Edits to a nanobody designed against an MbtH domain protein

The target is an MbtH domain protein from unclassified Hyphomicrobiales. Its binding site consists mainly of strands, bordered by loops and helical residues.

Target sequence: MSDLVQFLCKGDHPVEASSRHKTREALKERIADGHVQIKFTDTRGGTEIGVPVDRNRSDLRGIENDNGSAEIKLVGDLTLDYVPVTCFARIDLATLQGEGHLEVR

Starting nanobody: QVQLVESGGGSVQPGGSLRLSCVVSGYTYSINYMGWFRQVPGKGLEWVSGIRTRSGKTYYADSVKGRFTISQDNAKNTVYLQMNSLKPEDTAMYYCAASFGEGSYYYAYSYWGKGTQVTVSS

Predicted complex (target, then binder):
Amino acid sequence: MSDLVQFLCKGDHPVEASSRHKTREALKERIADGHVQIKFTDTRGGTEIGVPVDRNRSDLRGIENDNGSAEIKLVGDLTLDYVPVTCFARIDLATLQGEGHLEVR
Amino acid sequence: QVQLVESGGGSVQPGGSLRLSCVVSGYTYSINYMGWFRQVPGKGLEWVSGIRTRSGKTYYADSVKGRFTISQDNAKNTVYLQMNSLKPEDTAMYYCAASFGEGSYYYAYSYWGKGTQVTVSS
Repeated sequence: MSDLVQFLCKGDHPVEASSRHKTREALKERIADGHVQIKFTDTRGGTEIGVPVDRNRSDLRGIENDNGSAEIKLVGDLTLDYVPVTCFARIDLATLQGEGHLEVR
Repeated sequence: QVQLVESGGGSVQPGGSLRLSCVVSGYTYSINYMGWFRQVPGKGLEWVSGIRTRSGKTYYADSVKGRFTISQDNAKNTVYLQMNSLKPEDTAMYYCAASFGEGSYYYAYSYWGKGTQVTVSS
């Protein structure tokens, strides 16, 4: 199994919601589009992945309902280095940074 | 909601040719790579070919190099796989997949089609 996948499956890793415009409004637009760029910043050069937003497993109320919540939780499935994985990321809405990890499916 | 729809599969005799199409619909902003994968009965998922959508640079697995050609038509949001000199070993379900976002790690594929069957037999 890929060393990168193994690394990102162990513990929590720093992430940021990566977009051309690092704003809350840009993140909201990407969520409406159905996928969000997540960058794991503790790998060489960073590892950016496009995460399709699984609305059934995600908690998006902090950004969609404008309810004062400080964060969102993103969950989505993708394939990384030929390994089917789920990405979990918690994103602070003030900084667009947080923690995340992968789980092999 | 990005959707990938493959077509062009079918049955063909050894030595024949097929052209697969993958039409991408929905939000396509910042798609970085498109790829073809196949699942051969009795084997796991195998990468076949890929294309960097902005540069047009193409990549091939050794098993198909010289026989298969990946190409794109960005005006139609479509990626093609021309398969020539087909062998029984090429029999598989073929899937297209998309990696999106500028700067994305290009082995990170976010969306997959449902597949199109290719059967090569006498």

All structures and binding outcomes here are computational predictions, and none has been measured. Residues are numbered sequentially along each chain, not by an antibody scheme. Each mutant is made by editing the template, the best nanobody so far, which stays unchanged unless a mutant improves on it.

(1) The first edit is Gly101 to Ser in CDR3, where the glycine only grazes target Gln37. The mutant is predicted to bind far worse and has no reliable modelled pose. So faint an original contact does not explain the loss.

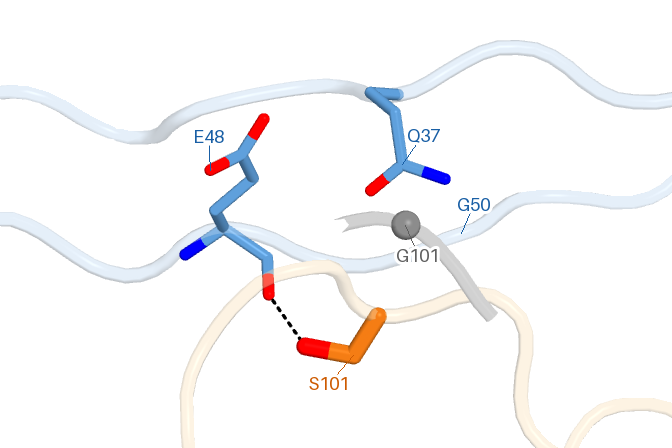
Gly101 to Ser near target Gln37, Glu48 and Gly50, with the old residue gray, the new one orange and target residues blue. Dashes in these pictures mark polar contacts in a single prediction; only those that persist from model to model count as bonds in the text.

(2) Tyr111 to Trp replaces a ring that hydrogen-bonds to target His35 and rests against both it and Pro52. The edit is predicted to weaken binding greatly. No dependable complex emerges, perhaps because the larger, rigid indole does not fit there.

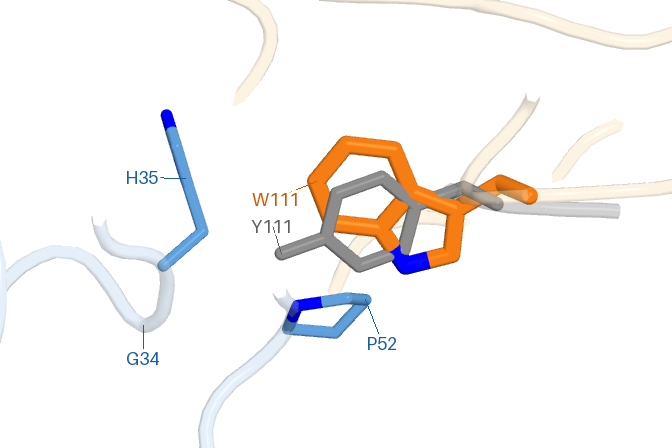
Tyr111 to Trp beside target Gly34, His35 and Pro52.

(3) Tyr29 to Lys, Tyr105 to Phe and Tyr111 to Arg come together. Tyr29 has no lasting contact, and Tyr111 meets target His35 and Pro52. Tyr105 lies against target Leu4, Thr47, Leu80 and Asp81, hydrogen-bonds to Asp81 and pairs backbones with Glu48. The mutant is far less likely to bind, by the model. Its pose is uncertain, and although losing the Tyr105 hydroxyl may contribute, no single edit can be blamed.

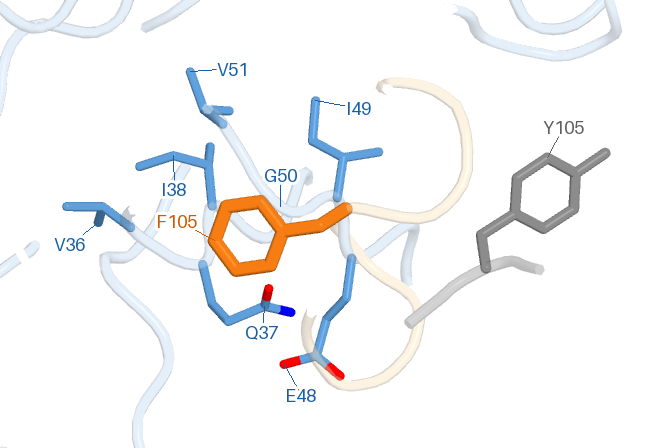
Tyr105 to Phe, laid onto the template's pose, near target Gln37, Glu48 and Ile49.

(4) Tyr105 to Gln and Tyr111 to His alter the same two contact points, while Ser110 to Tyr replaces a serine that hydrogen-bonds to the target's Gly50 backbone and touches its Pro52. The mutant is predicted to bind much worse. It cannot be placed reliably, possibly because a ring crowds the space the serine occupies.

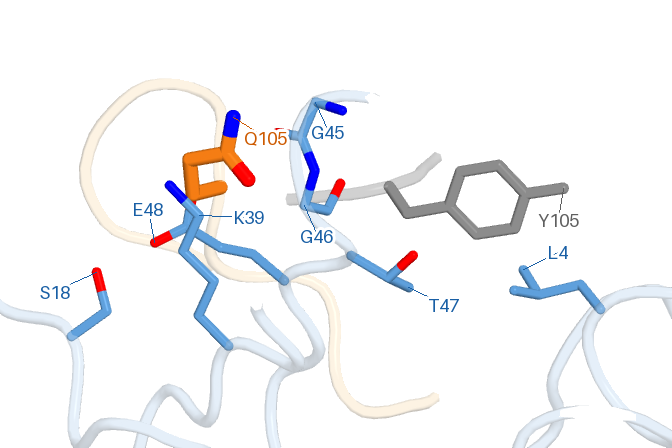
Tyr105 to Gln, laid onto the template's pose, near target Leu4, Thr47 and Glu48.

(5) Tyr107 to Arg and Tyr109 to Met change residues that pair backbones with target Asp81 and Thr79, respectively. Tyr107 also leans on target Asp81 and Tyr82. The mutant is predicted to bind better and becomes the template. Both backbone bonds persist, and Arg107 stays against Asp81 but not Tyr82. Binder Glu102 trades a salt bridge with target Arg20 for a backbone hydrogen bond to target Gln37. Positive charge beside Asp81 plausibly helps, though the two edits are not separated.

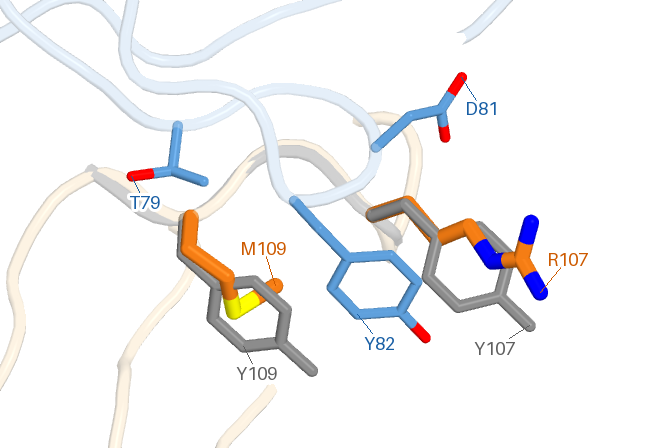
Tyr107 to Arg and Tyr109 to Met along target Thr79, Asp81 and Tyr82.

(6) Ser104 to Asp and Arg107 to Gln replace a serine that skims target Gln37 and Glu48 through Gly50, and the arginine against target Asp81. The pair is predicted to weaken binding sharply. Asp104 finds no stable partner, Gln107 keeps only the backbone bond, and binder Tyr105 loses target Leu4, Glu48 and Leu80. A more negative loop probably suits this acidic surface poorly.

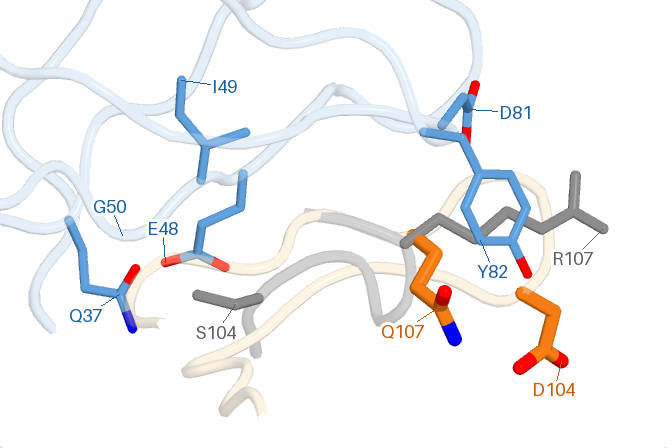
Ser104 to Asp and Arg107 to Gln with target Gln37, Glu48, Asp81 and Tyr82.

(7) Ser104 to Gly and Arg107 to His replace the same two residues. This mutant is less likely to bind, by the model. Gly104 makes no lasting contact, while His107 keeps the backbone bond and touches target Leu80. Despite new contacts elsewhere, binder Glu102 loses target Gln37, and binder Tyr105 loses target Leu4 and Glu48. A looser loop or reduced positive charge could be responsible.

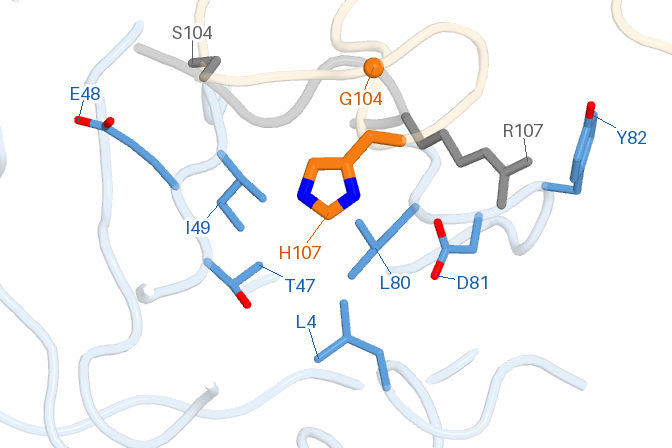
Ser104 to Gly and Arg107 to His with target Glu48, Leu80 and Asp81.

(8) Tyr29 to Arg changes a CDR1 residue that, in this template, rests on target Arg30 and His35. The mutant is predicted to bind about as well and is not kept. Arg29 forms a salt bridge with target Asp33 but sits near the target's Arg30, so attraction and repulsion may cancel.

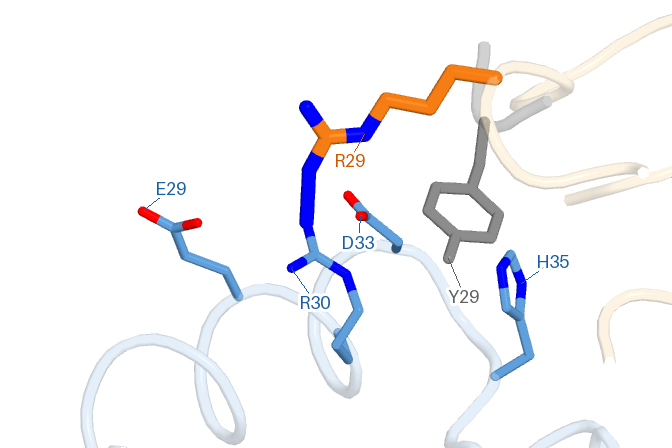
Tyr29 to Arg near target Arg30, Asp33 and His35.

(9) Gly101 to Ser, Arg107 to His and Ser110 to Lys alter the light touch on target Gln37, the contact with its Asp81 and the hold on its Gly50 and Pro52. The mutant is predicted to bind far worse. Its placement is unresolved, and a long lysine in the serine's space is one possible cause.

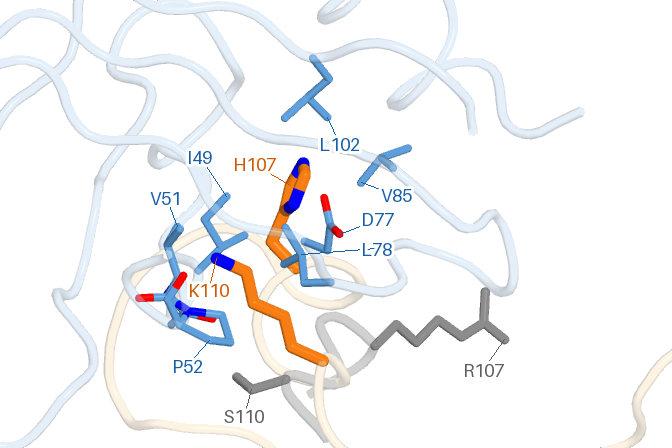
Ser110 to Lys and Arg107 to His, laid onto the template's pose, with target Gly50, Pro52 and Leu78.

(10) Phe100 to His changes a ring lying against target His35. The edit is predicted to weaken binding. His100 keeps that contact, but binder Glu102 loses its bond to target Gln37, and binder Leu45 replaces Trp47 against target Tyr82. The position may prefer a nonpolar side chain to the polar imidazole.

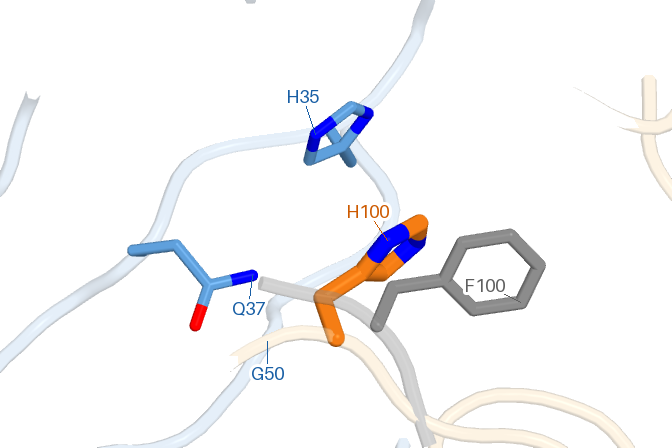
Phe100 to His beside target His35, Gln37 and Gly50.

(11) Tyr105 to His, Arg107 to Ala and Ala108 to Thr affect the tyrosine's broad patch around target Thr47 and Leu80, the arginine's contact with target Asp81 and the alanine's with target Ile49. By the model, the mutant is much less likely to bind. No trustworthy pose remains to distinguish lost packing, lost charge and crowding by the branched threonine.

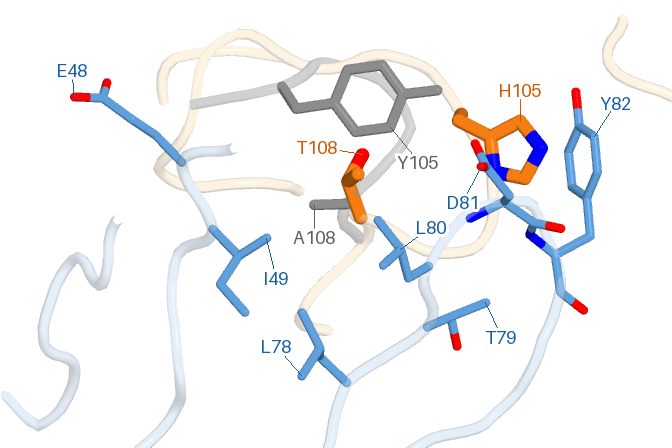
Tyr105 to His and Ala108 to Thr, laid onto the template's pose, with target Ile49, Leu80 and Asp81.

(12) Gly103 to Arg, Ser104 to Phe and Ser110 to Leu enlarge three small residues. The first two brush the target around Gln37 and Glu48, and the third bonds to its Gly50 backbone. The edits are predicted to weaken binding severely. The complex is poorly defined, perhaps because of the added bulk or because leucine cannot make serine's hydrogen bond.

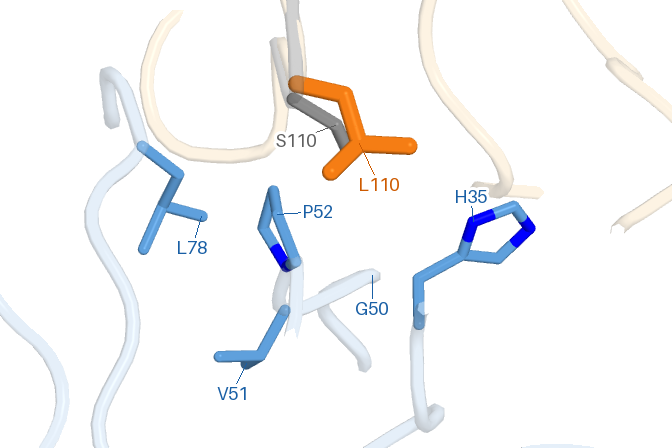
Ser110 to Leu, laid onto the template's pose, near target Gly50, Pro52 and Leu78.

(13) Phe100 to Tyr, Ser104 to Arg and Ser110 to Arg change residues lying against target His35, lightly along its Glu48 strand, and on its Gly50 and Pro52, respectively. The mutant is predicted to bind far worse. It has no convincing pose, which again fits limited room at binder position 110 without proving it.

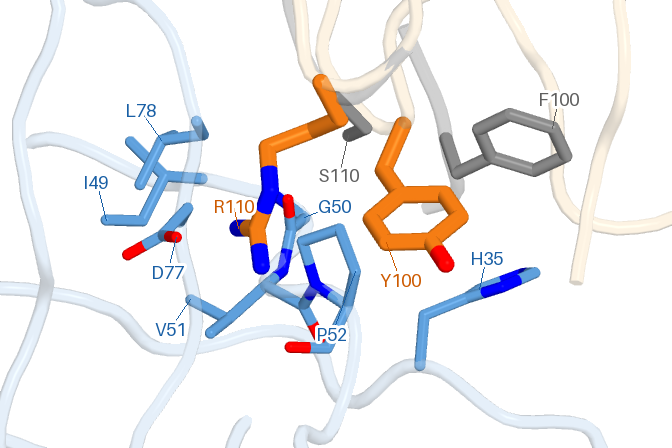
Ser110 to Arg and Phe100 to Tyr, laid onto the template's pose, with target His35, Gly50 and Pro52.

(14) Phe100 to Leu exchanges the ring on target His35 for an aliphatic side chain. The edit is predicted to strengthen binding, and this mutant becomes the template. Leu100 touches target His35 and Gly50, and its backbone bonds to target Gln37 as binder Glu102 lets go. Binder Ser30 gains a hydrogen bond to His35. Leucine probably fits the strand surface more closely while staying nonpolar.

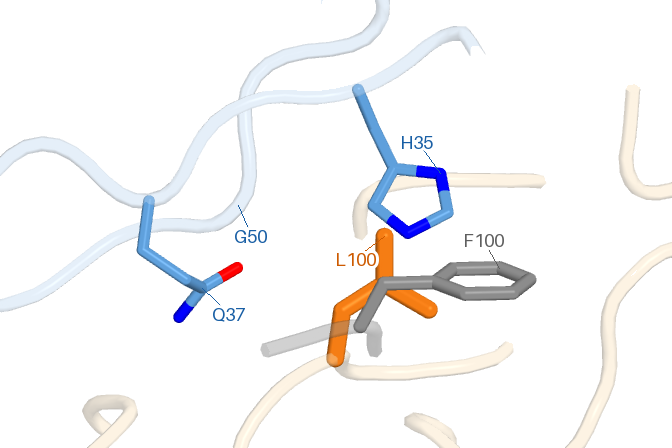
Phe100 to Leu beside target His35, Gln37 and Gly50.

(15) Ser110 to His alone replaces the serine that bonds to the target's Gly50 backbone and touches its Pro52. The mutant is far less likely to bind, by the model, and cannot be positioned reliably. This isolates the position and suggests that its small size, its hydroxyl or both are needed.

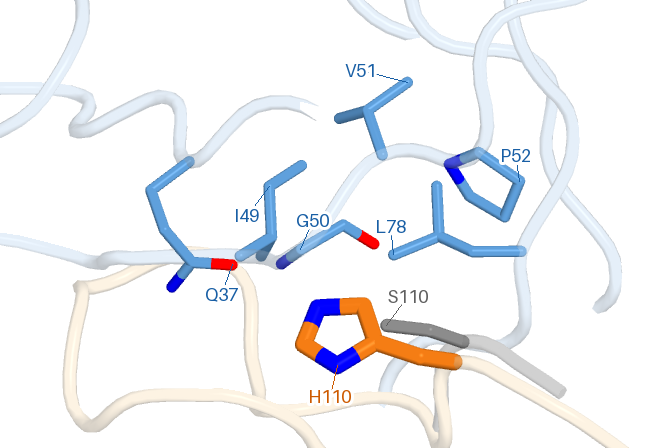
Ser110 to His, laid onto the template's pose, near target Gly50, Pro52 and Leu78.

(16) Tyr111 to Arg replaces a ring that now rests only on target Pro52. Predicted binding is essentially unchanged, and the template stays. Arg111 has no persistent contact, binder Ser30 loses target His35, and binder Leu100 loses target Gly50. The tyrosine seems dispensable here, and flexible arginine may move aside where tryptophan cannot.

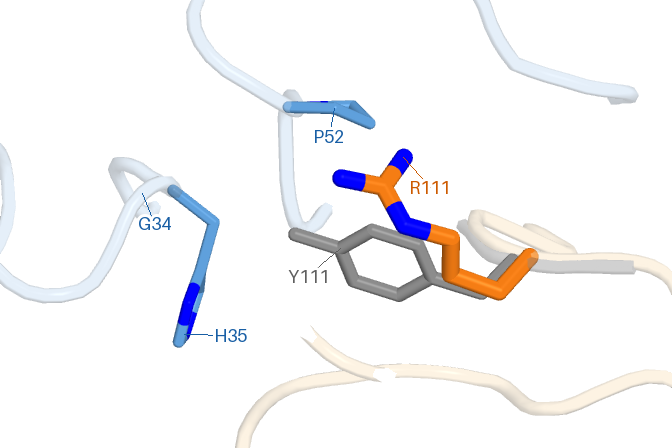
Tyr111 to Arg near target Gly34, His35 and Pro52.

(17) Arg107 to Asp reverses the charge of the residue that lies against target Asp81 and pairs with its backbone. The mutant is predicted to bind much worse. The backbone bond survives, but two carboxylates now sit close together and probably repel. Binder Ser104 also loses target Gln37, and binder Tyr105 loses target Leu4 and Thr47.

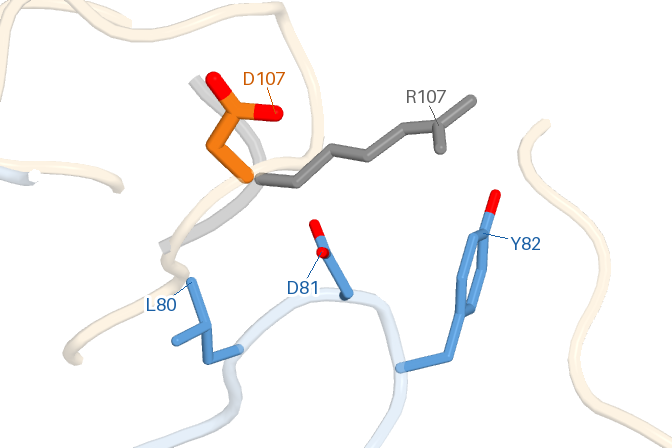
Arg107 to Asp beside target Leu80, Asp81 and Tyr82.

(18) Tyr29 to Ser, Asn32 to Tyr and Gly101 to Ser are combined. Tyr29 grazes target Asp33, Asn32 has no regular partner, and Gly101 brushes target Gln37. The mutant is predicted to bind better and becomes the template. Ser101 hydrogen-bonds to the target's Glu48 backbone, Tyr32 just reaches Gln37, and Ser29 makes no lasting contact. Binder Gln1 and Tyr27 gain hydrogen bonds to target Asp33 and Arg30, respectively, and binder Arg107 gains a salt bridge with target Asp81. Binder Ser30, Ser104 and Tyr105 each lose a contact. Since Gly101 to Ser fares badly alone in the starting design, its effect apparently depends on the surrounding residues, and no one edit earns the credit.

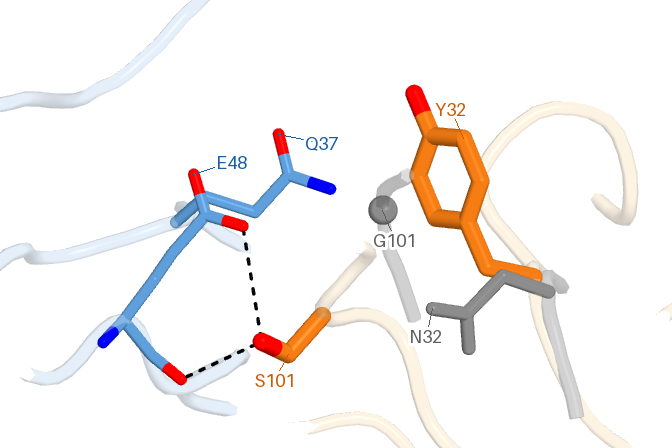
Gly101 to Ser and Asn32 to Tyr near target Gln37 and Glu48.

Mutant 18 is the best design overall and is predicted to bind far better than the start, with a confidently modelled interface. It carries Tyr29 to Ser, Asn32 to Tyr, Phe100 to Leu, Gly101 to Ser, Tyr107 to Arg and Tyr109 to Met.

Final nanobody: QVQLVESGGGSVQPGGSLRLSCVVSGYTSSIYYMGWFRQVPGKGLEWVSGIRTRSGKTYYADSVKGRFTISQDNAKNTVYLQMNSLKPEDTAMYYCAASLSEGSYYRAMSYWGKGTQVTVSS

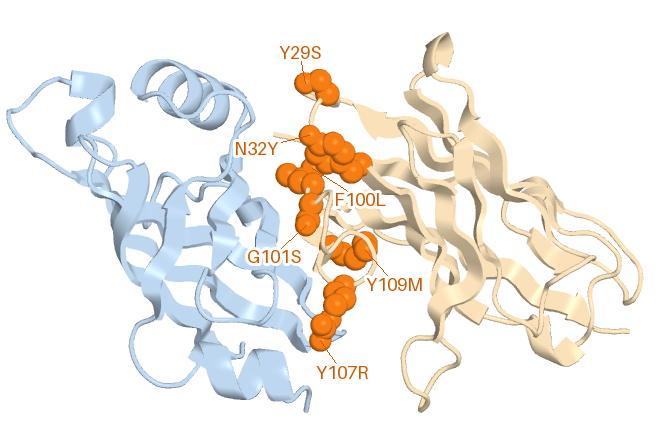
The final complex, with the target pale blue, the binder pale orange and side chains that differ from the start as orange spheres.

The predictions favor a CDR3 whose backbone pairs with target Asp81 and Thr79 through binder positions 107 and 109. Around that pairing, they favor a positive side chain at 107, nonpolar leucine at 100 against target His35 and Gly50, and a small serine at 110 bonding to the Gly50 backbone. Serine at 101 suits the target's Glu48 backbone, but is favored only in the final combination. The modelled interface also rests on binder Ala108 against target Ile49, binder Trp112 on target Thr79, binder Phe37 and Leu45 on target Tyr82, and binder Gln1 and Tyr27 around target Asp33.

On the binder, the predictions disfavor negative charge at 107, bulk at 110, histidine at 100 and tryptophan at 111, where tyrosine or arginine is tolerated. Mutants that change positions 103 to 105 or 108 also fare poorly, but always alongside other edits, so the preferences there remain uncertain.